# Designing a minibinder against Protein DPCD

How does a small protein hold on to a surface crowded with positive charge? This site on Protein DPCD from Parabasalia mixes lysines and arginines with aromatic rings along strands and loops, and a binder must somehow accommodate both. All structures and binding outcomes here come from computation, not experiment.

Target sequence: MTIAFPKAVAYNTGGYKTIVYDEKEGKQVVDICELDTGKLLARKERVRHTSGSDGPWEWTYGSPIEQKQEVETISASSKNPVFLRLDTDNEWQWRVRNIPYPANFYNVTVDEPKNQIVIRTTNKKYFKRIDAPEGEKFVPSKLQWAWSYNTLVIQHEKPPRVVAADKELCKWRRGLPLQEDKDPDCRV

Starting binder: QEDPDGVDFWYDRKDLVDLEDLEFFLEALEEAEKEYAGTPAEPRIQLLKKEVEKEIARFRAAQ

The two are predicted to dock like this:
């Protein structure tokens, strides 16, 4: 299996490696990773239009540094659930925090026709769909979840090829040469 | 569009991908309408219910 890496530009931003690249259909991606290892910490994405009107940034991985800082500033007033993705080496993993229901309220299943994980509560007050990572398929027998300490943790086993690809991506990010230090959003 | 204080509904429109999802949400809103009848949350629940009913009608017309 051959992995093709995009043309990317990398910056040192406050001790993190910020990597900017384009993907298909006008999608711009910003990865924030550990400087020394290339381990992915956060990712945001947006769609850029030829008209010059860019879509909003959406965080699709990890706990965003800017949003994390703002949440900490006003977190005492927020009661909304927080949903994020943050994998382990061998599992795709999602977390939902701040849902005020006991463990027996949660129903987490795979909707195979739509290739999504569905989170429901028995009182019908929480509903969420999670897309499979690009080009991947969810398998019901590989899904597991647990509730503990006000957090719903959902895990799905990564196929071996995804585990290997993630390691290659870490090496690629680590090996990208750093450009001059500028605001990570300005170079795009 | 945020969840109302005292009424904890956490649905995103992007997650309601078919008629079955919309009907599930409508059922939840009908239960809430009974639970919060006569409270300050009731008008907000009724407004959201009307929006979901409109989406259901649009979805059915597209089939």
């Amino acid at each position: 299996m051959t992995i093709a890496f995009p043309k990317a530009v990398a910056y040192n931003t406050g001790g993190y490696k910020t990597i900017v690249y384009d993907e298909k259909e006008g999608k711009q991606v910003v990865d924030i990773c550990e400087l020394d290892t290339g381990k992915l910490l956060a990712r945001k994405e947006r769609v850029r239009h030829t008209s010059g009107s860019d879509g909003p940034w959406e965080w699709t991985y990890g706990s965003p540094i800017e949003q994390k800082q703002e949440v900490e500033t006003i977190s005492a007033s927020s009661k909304n659930p927080v949903f994020l993705r943050l994998d382990t080496d061998n599992e795709w993993q999602w977390r939902v925090r701040n849902i005020p229901y006991p463990a027996n309220f949660y129903n987490v299943t795979v909707d195979e026709p739509k290739n999504q994980i569905v989170i429901r509560t028995t009182n019908k007050k929480y509903f969420k769909r999670i897309d499979a990572p690009e080009g991947e398929k969810f398998v019901p027998s590989k899904l597991q979840w647990a509730w503990s300490y006000n957090t719903l943790v959902i895990q799905h086993e990564k196929p071996p090829r995804v585990v290997a690809a993630d390691k290659e991506l870490c090496k690629w990010r680590r090996g990208l040469p750093l450009q001059e230090d500028k605001d990570p959003d300005c170079r795009v | 569009q945020e969840d109302p204080d005292g009424v904890d509904f956490w649905y995103d429109r992007k997650d309601l991908v078919d008629l079955e999802d919309l009907e599930f949400f409508l059922e939840a809103l009908e239960e809430a309408e009974k639970e919060y009848a006569g409270t300050p949350a009731e008008p907000r629940i009724q407004l959201l219910k009307k929006e979901v009913e409109k989406e259901i009608a649009r979805f059915r017309a597209a089939q």

The binder has 63 residues, and every residue named with a higher number belongs to the target. It meets the site through an early loop and its first helix. Each variant is built from the best design so far, called the reference, and compared with it.

## E2I/W10Y

Problem: If you try E2I/W10Y in the binder, what predicted outcome would you anticipate?

Solution: An improvement, and both mutations are kept. In the loop, Y10 retains tryptophan's backbone hydrogen bonds to target K125 and F127 and its contact with P81 and Y126, while trading P100 and Y101 for N80. Position 2 has no lasting target contact either way. The smaller ring may fit better, although the two mutations cannot be separated.

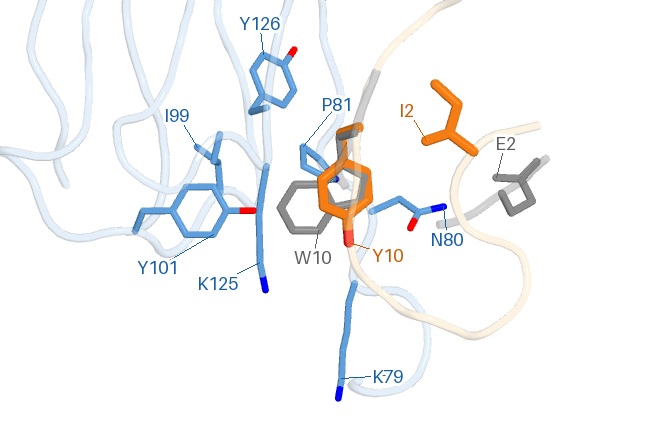
W10Y/E2I near target N80, P81 and Y126, with old side chains gray, new ones orange and target residues blue. These views use one predicted model apiece and draw its polar contacts as dashes; the text follows the consensus of the predictions, so the two can differ.

## Y10P/V17S

Problem: How should Y10P/V17S rank against the reference in predicted binding?

Solution: Far below it. Proline has no backbone NH to donate, and P10 loses both hydrogen bonds, touching only target P81. Further along the loop, S17 only grazes K114 and R129, against which valine rests. Either loss could contribute.

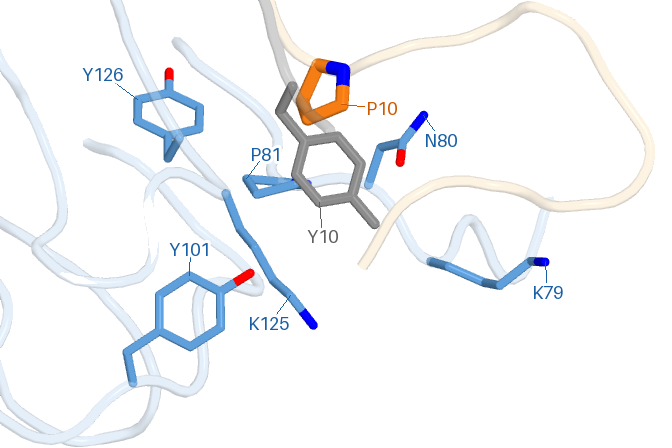
Y10P beside target P81, K125 and Y126.

## D15G

Problem: Is it true that D15G leaves predicted binding unaffected?

Solution: No, it drops sharply. Loop residue D15 lies against target F127, K128 and R129 and forms a salt bridge with K128. Glycine keeps only the backbone hydrogen bond to R129. New contacts from binder D12 and E20 apparently cannot replace an acid seated between basic residues.

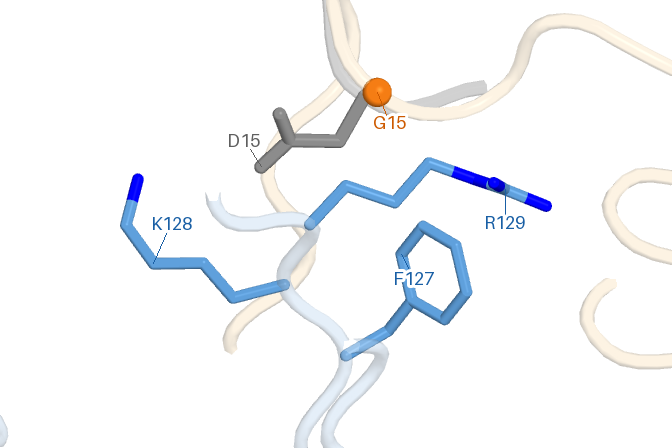
D15G beside target F127, K128 and R129.

## D15Y

Problem: Does D15Y weaken or strengthen the modelled association with the target?

Solution: It weakens it greatly. Tyrosine touches target R129 and hydrogen bonds to D131, but gives up the K128 salt bridge and the backbone bond to R129. Binder V17 also loses its hold on K114 and R129. A large neutral ring seems a poor substitute for the compact acid.

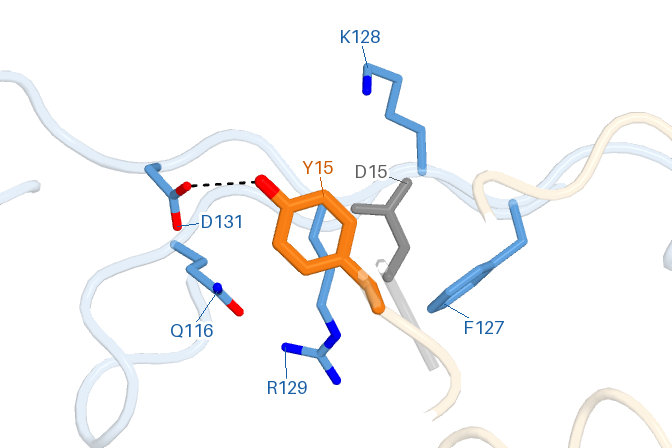
D15Y among target K128, R129 and D131.

## Y11D/K14E

Problem: What would you anticipate for predicted binding with Y11D/K14E?

Solution: A steep decline, with no reliable bound arrangement emerging. In the reference loop, Y11 lies against target K124, K125 and F127 and hydrogen bonds to the K124 backbone, while K14 sits near the like-charged K128. Losing the tyrosine plausibly outweighs any relief of repulsion, but the new contacts are unknown and neither mutation is isolated.

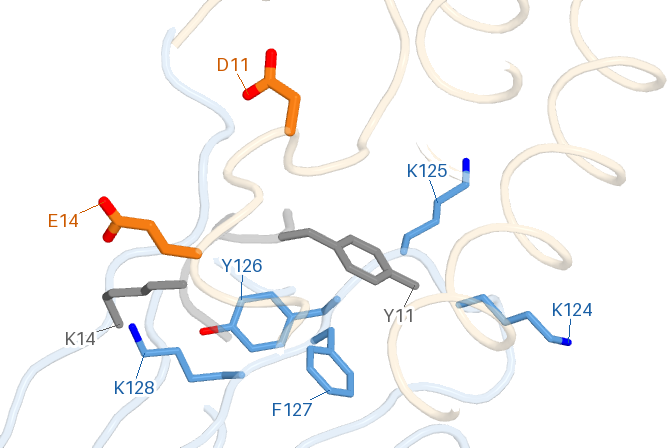
Y11D/K14E laid onto the earlier design's pose, near target K124, F127 and K128.

## Y10G

Problem: Where should Y10G rank against the reference in computed binding?

Solution: Below it. Glycine preserves both backbone hydrogen bonds but loses the contacts with target N80, P81 and Y126, and binder D15 loses its backbone bond to R129. A side chain here probably helps both by touching the target and by limiting the loop's flexibility.

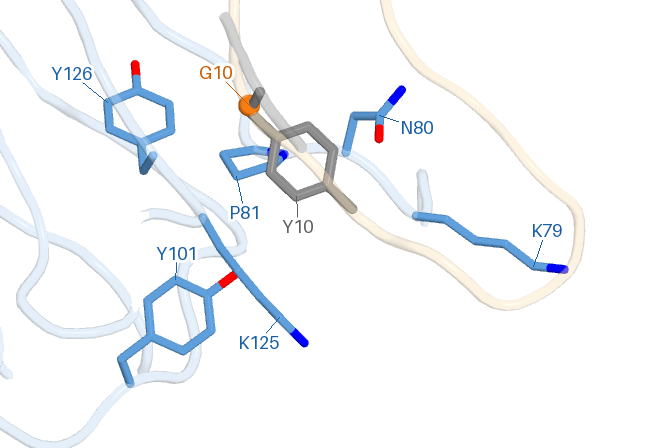
Y10G near target N80, P81 and Y126.

## Y10H

Problem: Is it true that Y10H leaves modelled binding unchanged?

Solution: No, it rises, and this variant becomes the reference. Histidine makes the same contacts as tyrosine. The difference appears at binder D8, which gains a hydrogen bond to target Y101 and a salt bridge with K125. The smaller polar ring may let this stretch of loop settle more favorably.

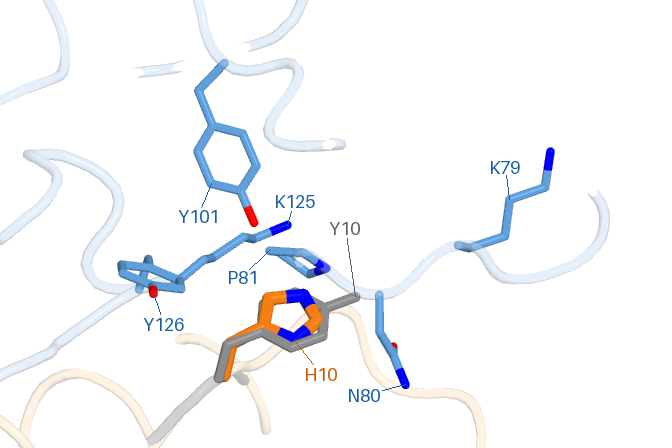
Y10H near target P81, Y101, K125 and Y126.

## D8S/E20Q

Problem: Does D8S/E20Q weaken or strengthen the predicted association?

Solution: It weakens it. S8 loses aspartate's bonds to target Y101 and K125, and the salt bridge from binder E35 to K125 also disappears. Helix position 20 only brushes R120 as either residue. The contacts point toward D8S, though both mutations remove negative charge facing a basic surface.

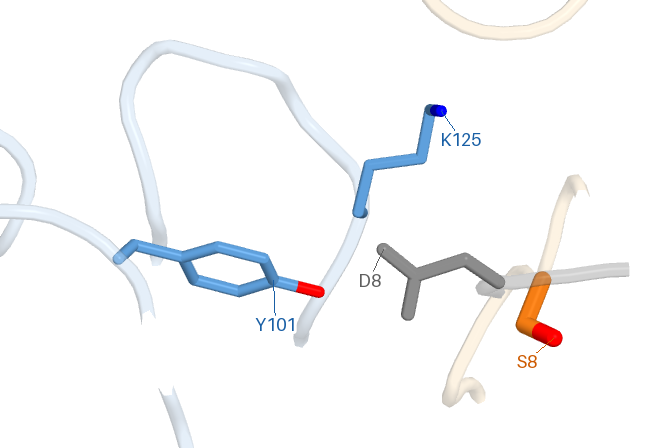
D8S beside target Y101 and K125.

## H10F

Problem: If you try H10F, what do you expect of computed binding?

Solution: A decline. Phenylalanine keeps histidine's contacts with target N80, P81 and Y126 and both backbone bonds. Binder F9 gains contact with K125, but D8 loses its bonds to Y101 and K125. As with tyrosine, the larger ring may favor a loop shape that leaves D8 disengaged.

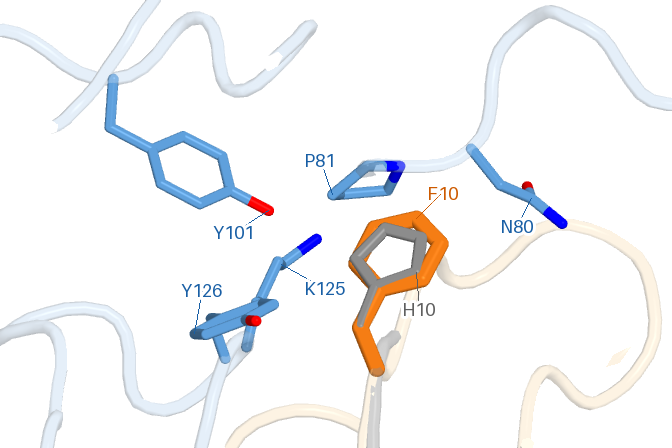
H10F near target P81, Y101, K125 and Y126.

## D15H

Problem: How should D15H rank against the reference in modelled binding?

Solution: Far below it. Histidine still lies against target F127, K128 and R129, but lacks the negative charge and loses the backbone bond to R129. Binder D8 also loses its bond to Y101. Together with glycine and tyrosine, this suggests that filling the space is insufficient and that aspartate's charge and shape matter.

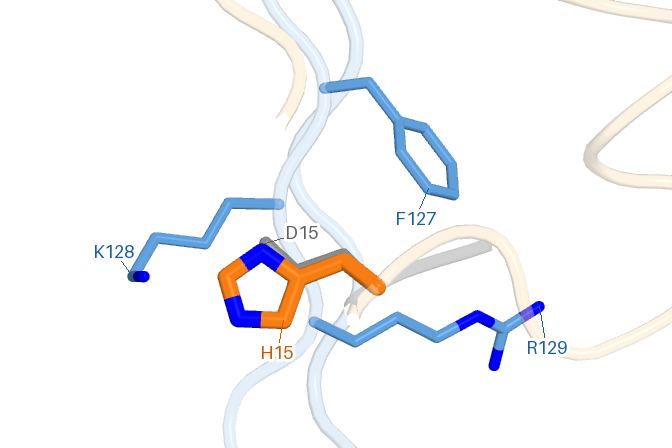
D15H against target F127, K128 and R129.

## F9M/E31N

Problem: Is it true that F9M/E31N has no effect on predicted binding?

Solution: No, it improves, and both mutations carry forward. Loop position 9 touches the target only lightly before and after. In the helix, N31 gives up glutamate's salt bridge with target K124, while binder E27 forms one with that lysine. One acid may be enough there, but this exchange does not clearly explain the gain, and neither mutation can be credited alone.

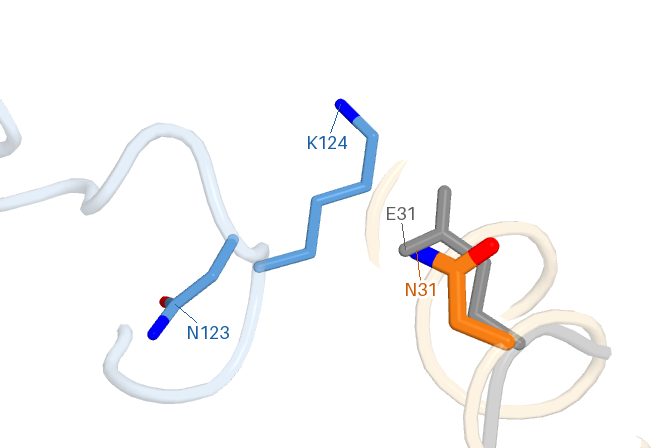
E31N beside target N123 and K124.

## V17Q/D18E

Problem: Does V17Q/D18E weaken or strengthen the computed association?

Solution: It does neither appreciably, so the reference stays. In the loop, Q17 keeps valine's contacts with target K114 and R129 and adds a hydrogen bond to Q116. E18 keeps the K114 salt bridge and avoids the like-charged D111, but loses the bridge to R129. These gains and losses may cancel.

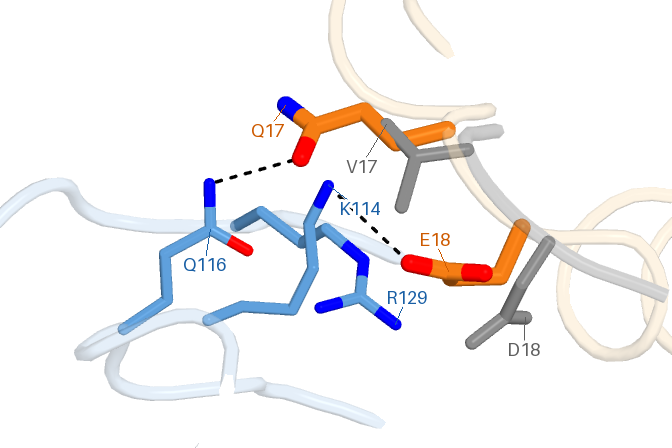
V17Q/D18E near target K114, Q116 and R129.

## E20D/D21F

Problem: What predicted outcome would you anticipate from E20D/D21F?

Solution: A decline. On the helix, F21 still touches target F127 but loses aspartate's salt bridges with R120 and R129. D20, replacing a barely engaged glutamate, takes over both bridges, though close to the acidic D111. Binder Y11 also loses its contacts with K124 and F127. The shifted charge and the new ring may both be costly.

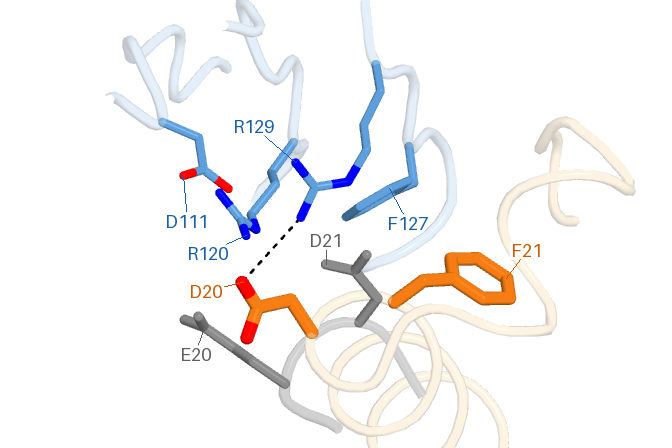
E20D/D21F among target D111, R120, F127 and R129.

## F24L

Problem: How should F24L rank against the reference in predicted binding?

Solution: About level, and it is not adopted. Leucine maintains this helix position's contacts with target K124 and F127 but no longer reaches R120, and binder D21 loses its R120 salt bridge. A nonpolar side chain seems sufficient here, even without a ring.

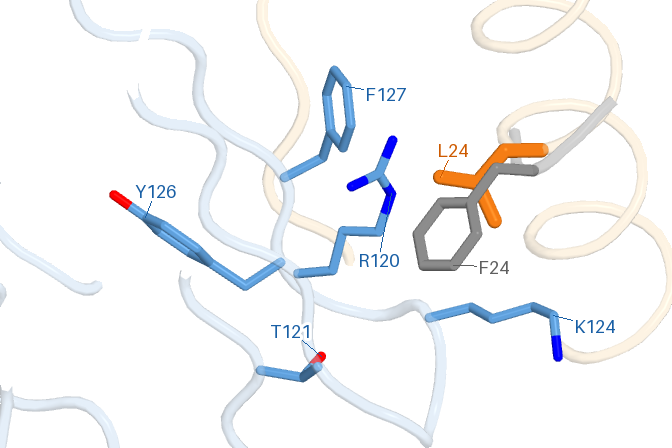
F24L near target R120, K124 and F127.

## H10E

Problem: Is it true that H10E leaves computed binding unaffected?

Solution: Yes, essentially, and histidine stays. Glutamate keeps both backbone bonds and the contact with target Y126, while losing N80 and P81. Binder M9 gains contact with K125. A ring therefore appears dispensable, perhaps because an acid suits the basic surroundings.

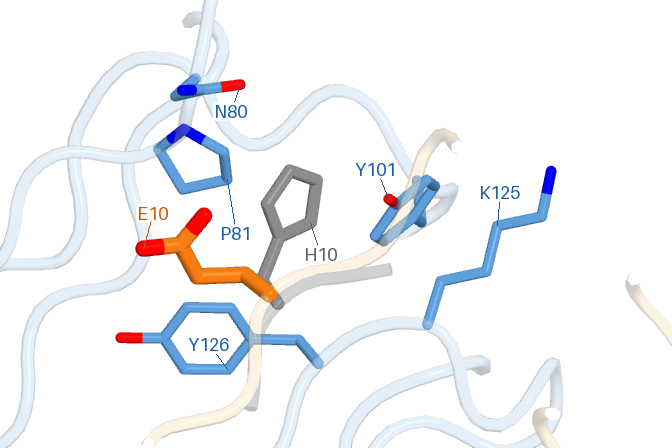
H10E near target N80, P81, K125 and Y126.

## What the target wants from a binder

The best design combines E2I/F9M/W10H/E31N. It is predicted to bind far better than the starting design, with a confidently modelled interface.

Final binder: QIDPDGVDMHYDRKDLVDLEDLEFFLEALENAEKEYAGTPAEPRIQLLKKEVEKEIARFRAAQ

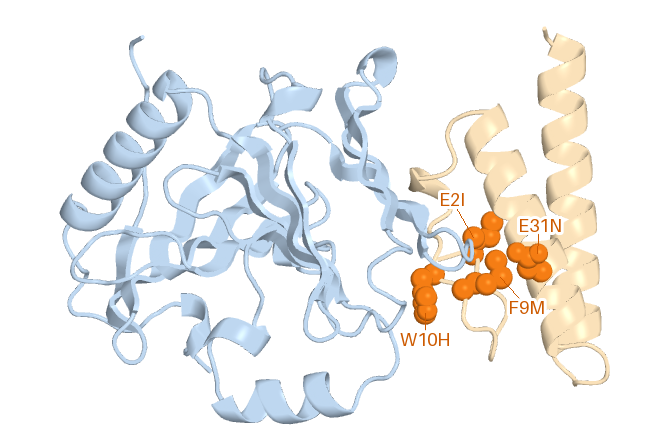
The final complex, with the target pale blue, the binder pale orange and side chains that differ from the start as orange spheres.

The predictions favor a binder loop whose backbone at position 10 hydrogen bonds to target K125 and F127. Histidine or glutamate serves best there, larger rings and glycine do less well, and proline, tried only alongside V17S, breaks that pairing. Aspartate at 15 is the clearest preference, since all three replacements fare far worse.

Around these anchors, the predictions favor acids facing the target's basic residues: D8 at K125, D18 at K114, D21 at R120 and R129, and E27 at K124. The evidence for these comes from contacts and paired mutations, so it is less direct. The same caution applies to keeping Y11 against target K124 and F127, and valine or glutamine at 17. Position 24 accepts phenylalanine or leucine.

The changes to avoid are those that remove D15, disrupt the backbone pairing or trade a well-placed tyrosine for charge. Acids appear to help according to where they sit, and simply adding more does not ensure better predicted binding.